Engineer: The target is a TIGR03086 family protein from Micromonospora.

Target sequence: MPTKTSELLAAAAPGTVALVRAIGDDQLDLPTPCAEYTVRGLINHVYDVAVNFQRLAAGQETDWSVKTDHVAEPGWRDRFAAEVEQLVVAWDDPVSEEGVAPAMGLPRSTVGLMGVADLVVHGWDLARATGQPYQPAGESIAALHGFMDEMGPMGRQMGAFGAEVPVEADGTALDRLLGRTGRDPAWTS

Starting minibinder: MESEEERFRRKMERLRRIYELYRKLAGGKKPVSLDALLNLVRYFRFPEFGIDEEDVREFMEEVR

This is the structural model for those sequences.
């Protein structure tokens, strides 16, 4: 039985929240493996994903038009944590695993896995950029390999994923997932 | 040097590939709505390809 999206979000959230809390203010302008994002920019992106995916769970439209620098506001670490925790709560509803998310026209389970991917893959981007250890839950890694089977081609056409990067034979399951997204597990700035 | 027409053609070819993949993910037989495709484009943010919402609207007019 595949692990439910709600359980995967709940498993992924604490690690991402913890690593983001540990990012120093002096690290906010560092580059990340995502060339279009500094650390600040990527935190803001994941923040916006957390907000908008709560709306998707509620059957509401998303709003990506507001470009707020959340990180510039006092207390942003607590607000980021709160938004990710609320995302987990929003998807902890059996209805979130069934049917179509009308704002996306995709199965709700697929949309939920997009959220897991943002927490885990961008979690790695942030941890790598800031010199932190990061080991997401194995069930999240396994589910995201399956997600990449379905969404990988779309993500590459949309520019979210780069061309696959080969990984050494002794690479971890996380290394292989990162390579599938176009990331080099040995990335340095 | 890529003309404006060549750039436009390249954008439409990419949108066609996205549309075909999206239809598969959405169950193949359901109509793909403009609003749903726009929400995906907004989420993914196509900076490297220069595709914006007007490109998506224009594409969807052609596939009607």
């Amino acid at each position: 039985m595949p692990t439910k999206t709600s359980e995967l979000l709940a498993a992924a959230a604490p690690g991402t929240v913890a690593l983001v809390r540990a990012i120093g203010d002096d690290q906010l302008d560092l580059p990340t493996p995502c060339a279009e994002y500094t650390v600040r920019g990527l935190i803001n992106h994941v923040y916006d994903v957390a907000v908008n995916f709560q709306r998707l769970a509620a059957g509401q439209e998303t709003d990506w038009s507001v470009k707020t620098d959340h990180v510039a506001e006092p207390g942003w670490r607590d607000r980021f944590a709160a938004e990710v925790e609320q995302l987990v709560v929003a998807w902890d509803d059996p209805v979130s695993e069934e049917g179509v998310a009308p704002a996306m026209g995709l199965p709700r389970s697929t949309v939920g896995l997009m959220g897991v991917a943002d927490l885990v893959v961008h979690g790695w981007d942030l941890a790598r950029a800031t010199g932190q250890p990061y080991q997401p839950a194995g069930e999240s890694i396994a589910a995201l390999h399956g997600f990449m089977d379905e969404m990988g081609p779309m993500g590459r056409q949309m520019g979210a994923f780069g061309a696959e990067v080969p990984v050494e034979a002794d690479g971890t399951a996380l290394d292989r997932l990162l390579g599938r997204t176009g990331r080099d597990p040995a990335w340095t700035s | 040097m890529e003309s404006e027409e060549e750039r436009f053609r390249r954008k439409m070819e990419r949108l066609r590939r996205i549309y075909e993949l999206y239809r598969k993910l959405a169950g193949g037989k359901k109509p793909v709505s403009l609003d749903a495709l726009l929400n995906l484009v907004r989420y993914f943010r196509f900076p490297e390809f220069g595709i914006d919402e007007e490109d998506v609207r224009e594409f969807m007019e052609e596939v009607r």

Analyst: All structures and binding changes discussed here are computed predictions, not measurements.

Engineer: The first variant combines Arg14→Gln and Tyr43→Lys. The binder's Arg14 hydrogen-bonds to the backbone of target Gln157, while its Tyr43 lies against target Val49, Phe53, Trp64, Met114 and Asp118, hydrogen-bonding to the last. Is binding preserved, improved or reduced?

Analyst: Greatly reduced, by prediction, with no reliable bound arrangement. Lysine may suit that largely nonpolar pocket poorly, but either replacement could be responsible.

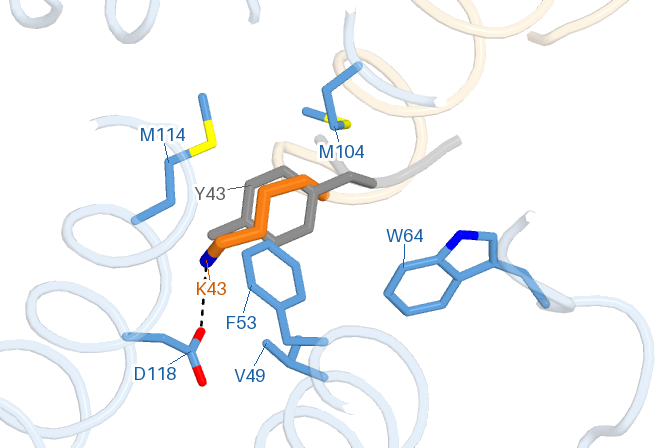
Tyr43→Lys near target Phe53, Trp64 and Asp118, with the old side chain gray, the new one orange and target residues blue. Here and below, any dashes link polar atoms that lie close in one sampled model; the discussion ignores those that don't recur across predictions.

Engineer: Give me a call on Arg14→Tyr alone, at that link to target Gln157: keep, cut or indifferent?

Analyst: Cut; predicted binding worsens. Tyrosine only grazes Gln157, suggesting that arginine's long, flexible hydrogen-bond donor reaches the backbone better.

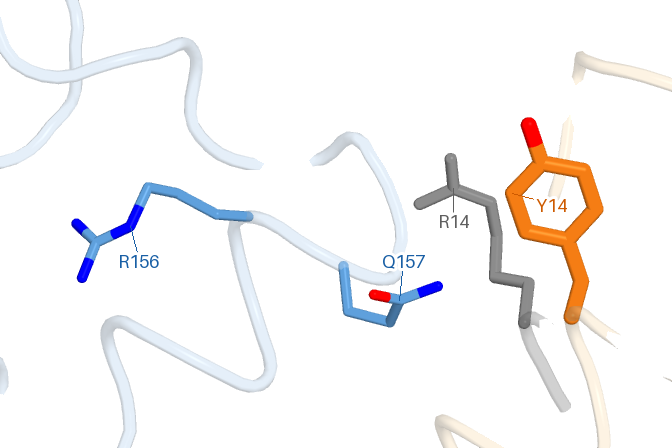
Arg14→Tyr beside target Arg156 and Gln157.

Engineer: Next come Ile18→Leu, where isoleucine touches target Gln157 and Met158, and Tyr43→Thr in the pocket by target Trp64. Does this variant bind more tightly than the baseline?

Analyst: No; predicted binding is far weaker, and the binder's placement becomes uncertain. Threonine probably leaves the pocket underfilled, though leucine's share cannot be separated.

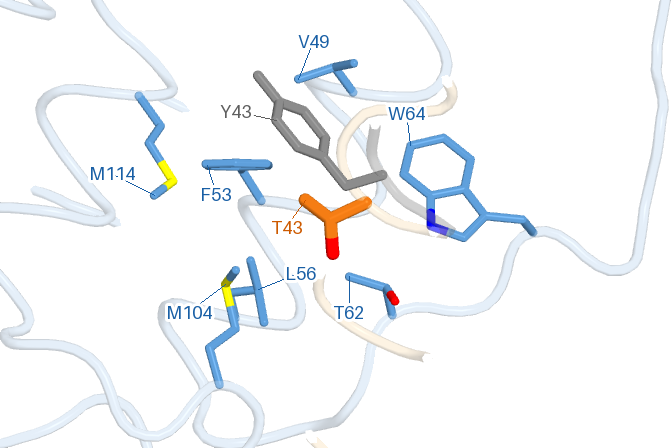
Tyr43→Thr among target Val49, Phe53, Trp64 and Met114.

Engineer: The binder's Tyr22 hydrogen-bonds to the backbone of target Met104 and touches Leu106 and Met154. Will Tyr22→Val let it engage more strongly?

Analyst: No, about as strongly in the prediction, so Tyr22 stays. Valine meets target Gly105, Leu106 and Met154, and the hydrogen bond appears dispensable.

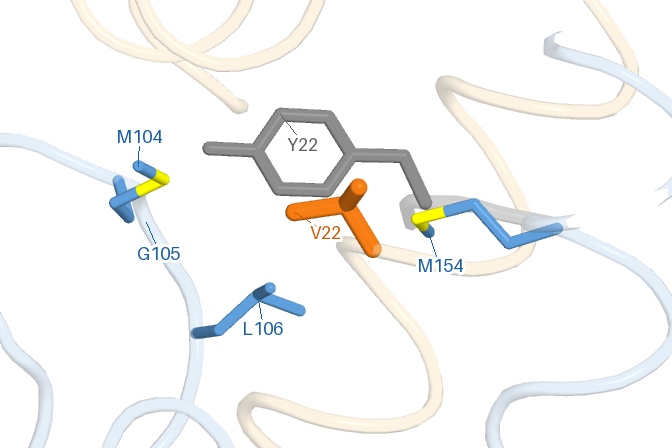
Tyr22→Val near target Met104, Leu106 and Met154.

Engineer: True or false: Ile18→Val with Ala36→Glu would boost affinity. Ile18 rests against target Gln157 and Met158, and Ala36, on the binder's second helix, against target Met104.

Analyst: False; computed affinity stays level, and neither is adopted. Valine retains Met158 and glutamate retains Met104. A new contact between binder Leu40 and target Met114 may help offset the lost Gln157 contact.

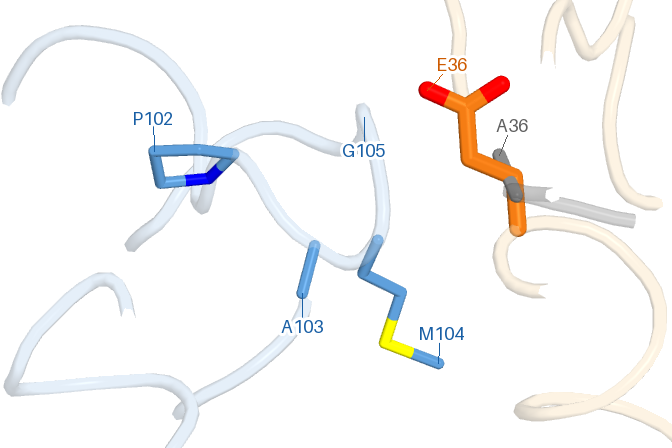
Ala36→Glu beside target Ala103 and Met104.

Engineer: Could Tyr22→Leu, replacing the ring by target Met104, Leu106 and Met154, strengthen binding?

Analyst: No, predicted binding falls sharply, and the model offers no dependable complex. Since valine is tolerated, losing the ring or hydroxyl cannot be the whole reason. The contacts leave this unexplained.

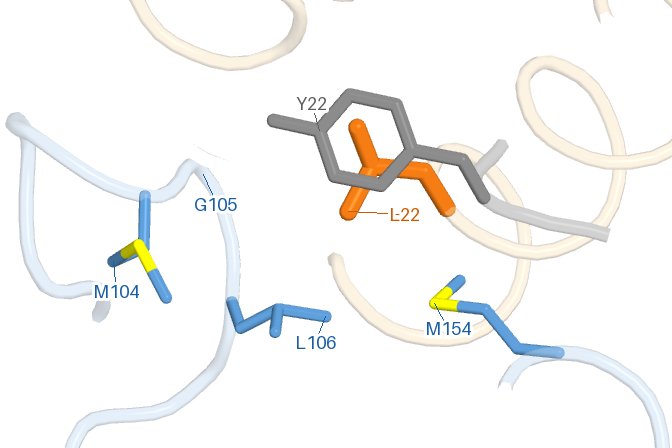
Tyr22→Leu near target Met104, Leu106 and Met154.

Engineer: Is binding preserved, improved or reduced after Ala36→Tyr, where alanine meets target Met104?

Analyst: Reduced, the model predicts. The ring spreads over target Ala103, Met104 and Gly105, but binder Tyr43 loses its packing against target Asp118. The added bulk may shift the second helix.

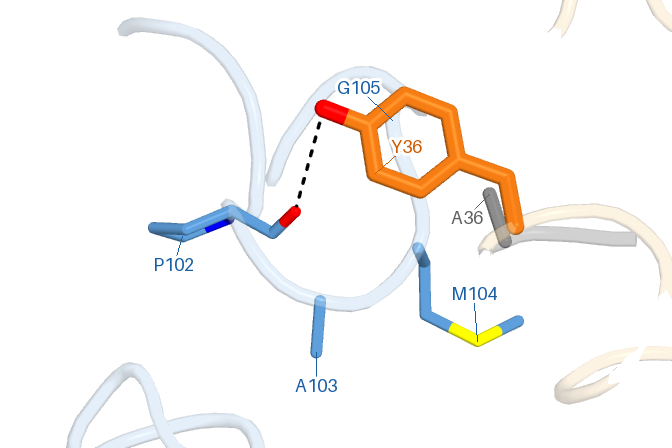
Ala36→Tyr along the target loop from Pro102 to Gly105.

Engineer: The binder's Val41 only brushes target Met158. Keep, cut or indifferent on Val41→Phe?

Analyst: Keep; predicted binding improves, making this the baseline. Phenylalanine makes firm contact with Met158, probably because it spans a gap valine cannot, and aromatic rings pair well with methionine.

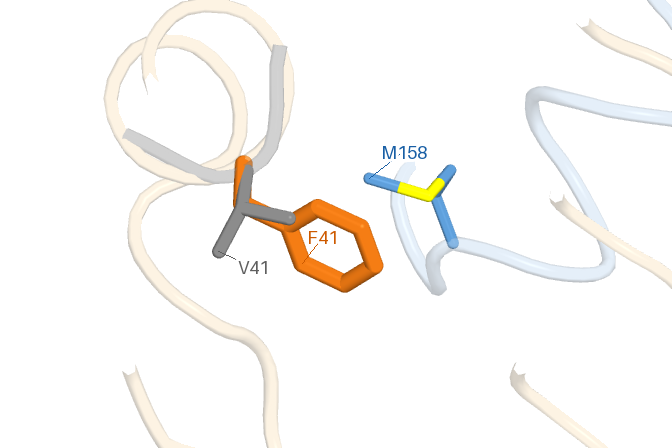
Val41→Phe beside target Met158.

Engineer: Binder Leu25 contacts target Glu150, Met151 and Met154, and binder Phe49, in a loop, covers target Gln157, Met158 and Gly159. Does Leu25→Ala with Phe49→Ser bind more tightly?

Analyst: No, modelled binding is essentially unchanged, so the baseline stands. Alanine makes only glancing contacts and serine retains just Met158. Neither large side chain seems essential.

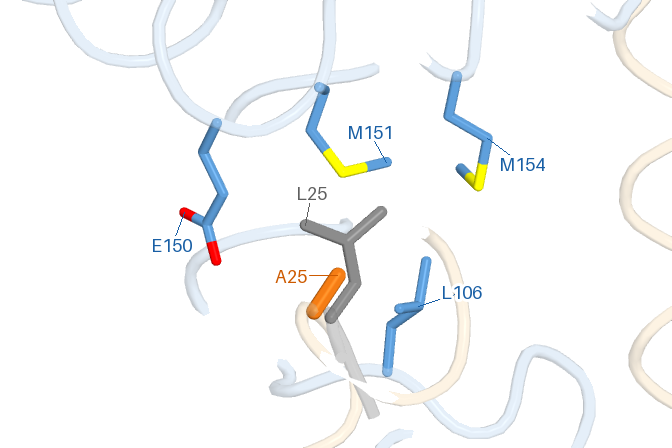
Leu25→Ala near target Glu150, Met151 and Met154.

Engineer: Will Ile18→His, at the contact with target Gln157 and Met158, make the binder engage more strongly?

Analyst: No, much less strongly by prediction. Histidine touches target Met154 and Met158, while binder Tyr22 loses Met154. A polar ring plausibly sits badly between the methionines.

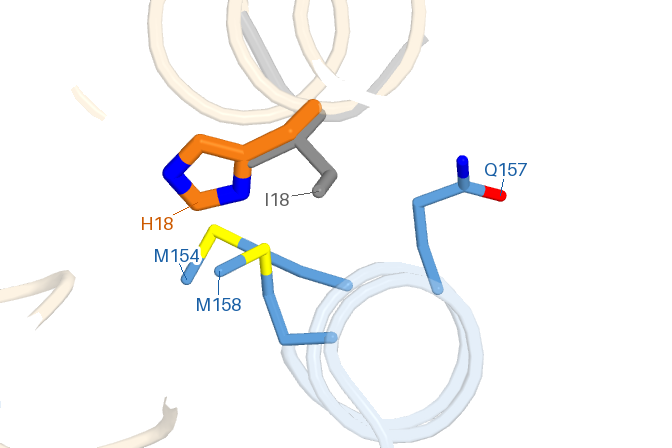
Ile18→His near target Met154, Gln157 and Met158.

Engineer: True or false: Tyr22→Leu with Leu40→Phe would boost affinity. Both original residues touch target Met104 and Met154, and Tyr22 also meets Leu106.

Analyst: False; predicted affinity goes down. Phenylalanine reaches target Met104, Leu106, Met114, Met151 and Met158, but leucine retains only Met154, and binder Tyr43 loses target Trp64. Tyr22→Leu already fares poorly alone, so phenylalanine's own effect is unclear.

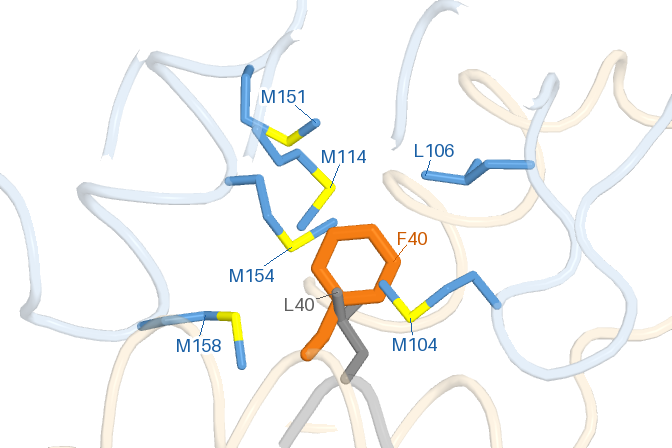
Leu40→Phe among target Met104, Leu106, Met114, Met151, Met154 and Met158.

Engineer: Could Ala36→Glu, beside target Met104, with Phe49→Gly, over target Gln157 through Gly159, strengthen binding?

Analyst: No, the pair is predicted to weaken it. Glutamate touches target Met104 and Gly105, while glycine makes no lasting contact. Glycine may loosen the binder's loop, though the pairing prevents assigning blame.

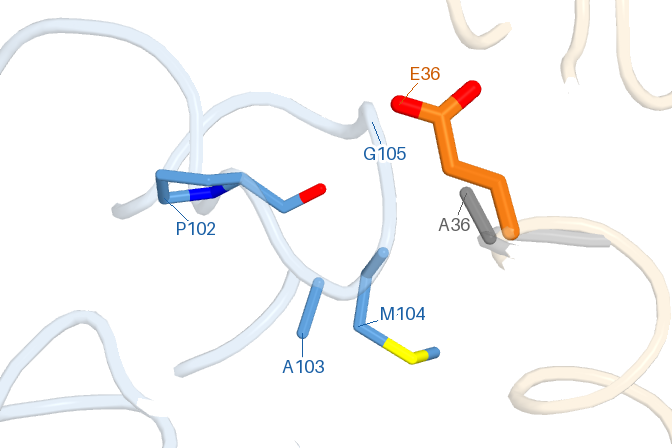
Ala36→Glu next to target Met104 and Gly105.

Engineer: Now Ala36→Glu, again by target Met104, accompanies Ile18→Ala, by target Gln157 and Met158. Preserved, improved or reduced?

Analyst: Reduced, in the model. Glutamate retains Met104 and alanine retains Met158, but binder Arg17 loses its hydrogen bond to Gln157. The earlier pairing with valine is predicted to hold level, hinting that alanine is too small, although the baseline differs.

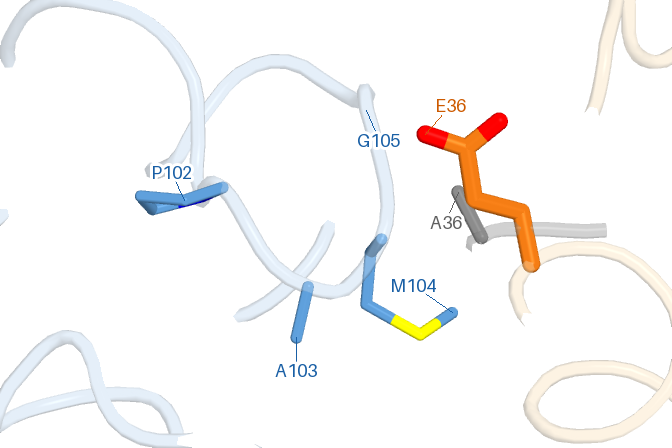
Ala36→Glu by target Ala103 and Met104.

Engineer: Your call on Ile18→Phe, at the same spot by target Gln157 and Met158?

Analyst: Cut; computed binding worsens. The ring meets target Met154 and Met158, and binder Arg17 again loses its Gln157 hydrogen bond. Taken with histidine, this suggests rings fit awkwardly here.

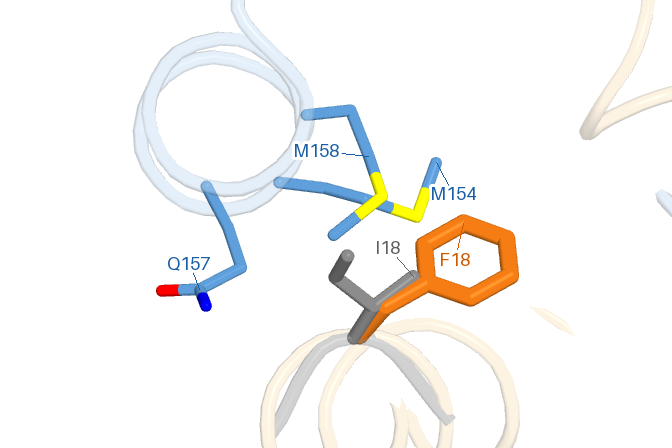
Ile18→Phe near target Met154, Gln157 and Met158.

Engineer: Binder Phe44 lies against target Met158 and Ala160, and binder Glu48 skims target Gly159. Does Phe44→Gln with Glu48→Ala bind more tightly?

Analyst: Yes, it is predicted to, and it becomes the baseline. Glutamine retains Ala160, alanine lightly touches Met158 and Gly159, and binder Ile18 gains target Met154. Removing a ring might ease crowding near binder Phe41, but the contacts give no clear explanation, and neither replacement is tested alone.

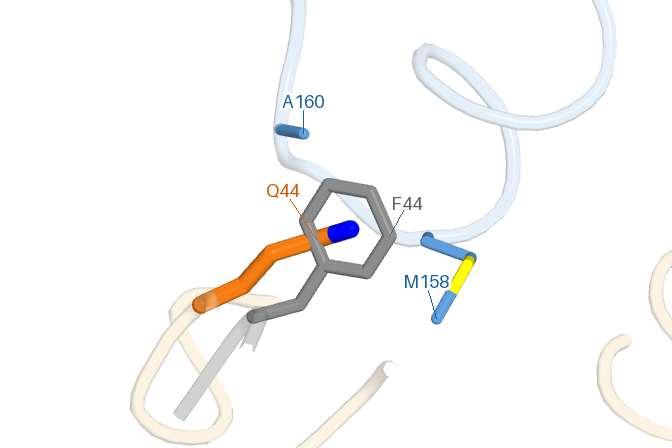
Phe44→Gln near target Met158 and Ala160.

Engineer: Will Leu25→Ala alone, where leucine meets target Glu150, Met151 and Met154, let the binder engage more strongly?

Analyst: No, about as strongly by prediction, so leucine stays. Alanine retains only Met151, again suggesting that this position contributes little.

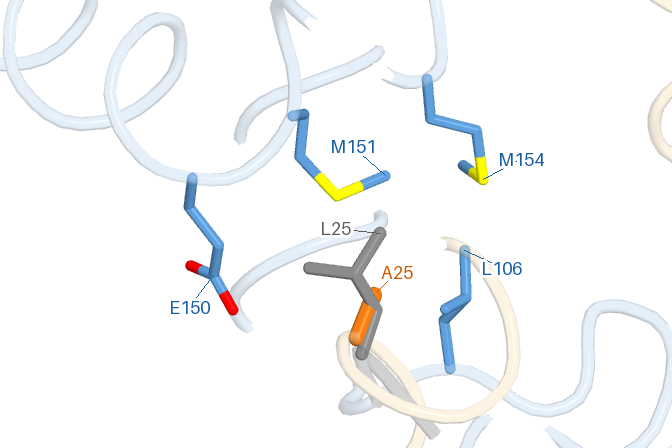
Leu25→Ala beside target Glu150, Met151 and Met154.

Engineer: Which design is best overall?

Analyst: The one carrying Val41→Phe, Phe44→Gln and Glu48→Ala. It is predicted to bind far better than the start, with a confidently modelled interface.

Final sequence: MESEEERFRRKMERLRRIYELYRKLAGGKKPVSLDALLNLFRYQRFPAFGIDEEDVREFMEEVR

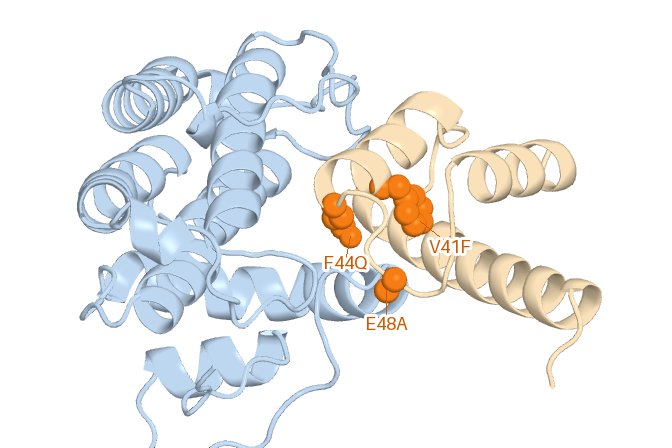
The final complex, with the target pale blue, the binder pale orange and side chains that differ from the start as orange spheres.

Engineer: What does this target want from a binder?

Analyst: The predictions favor well-fitted nonpolar side chains against its methionines, edged with hydrogen bonds. On the binder's first helix, that means Arg14 and Arg17 bonding to target Gln157, and a compact, branched residue like Ile18 against target Met154 and Met158. On the second, they favor Phe41 against Met158, and Gln44 together with Ala48 in the following loop. Binder Tyr43 fills the pocket by target Phe53, Trp64 and Asp118 and looks central, though it is only ever replaced alongside another residue.

Binder position 25 tolerates alanine, and position 22 accepts tyrosine or valine. The predictions argue against tyrosine at 14 or 36, rings at 18 and leucine at 22, and more tentatively against alanine at 18, lysine or threonine at 43 and glycine at 49.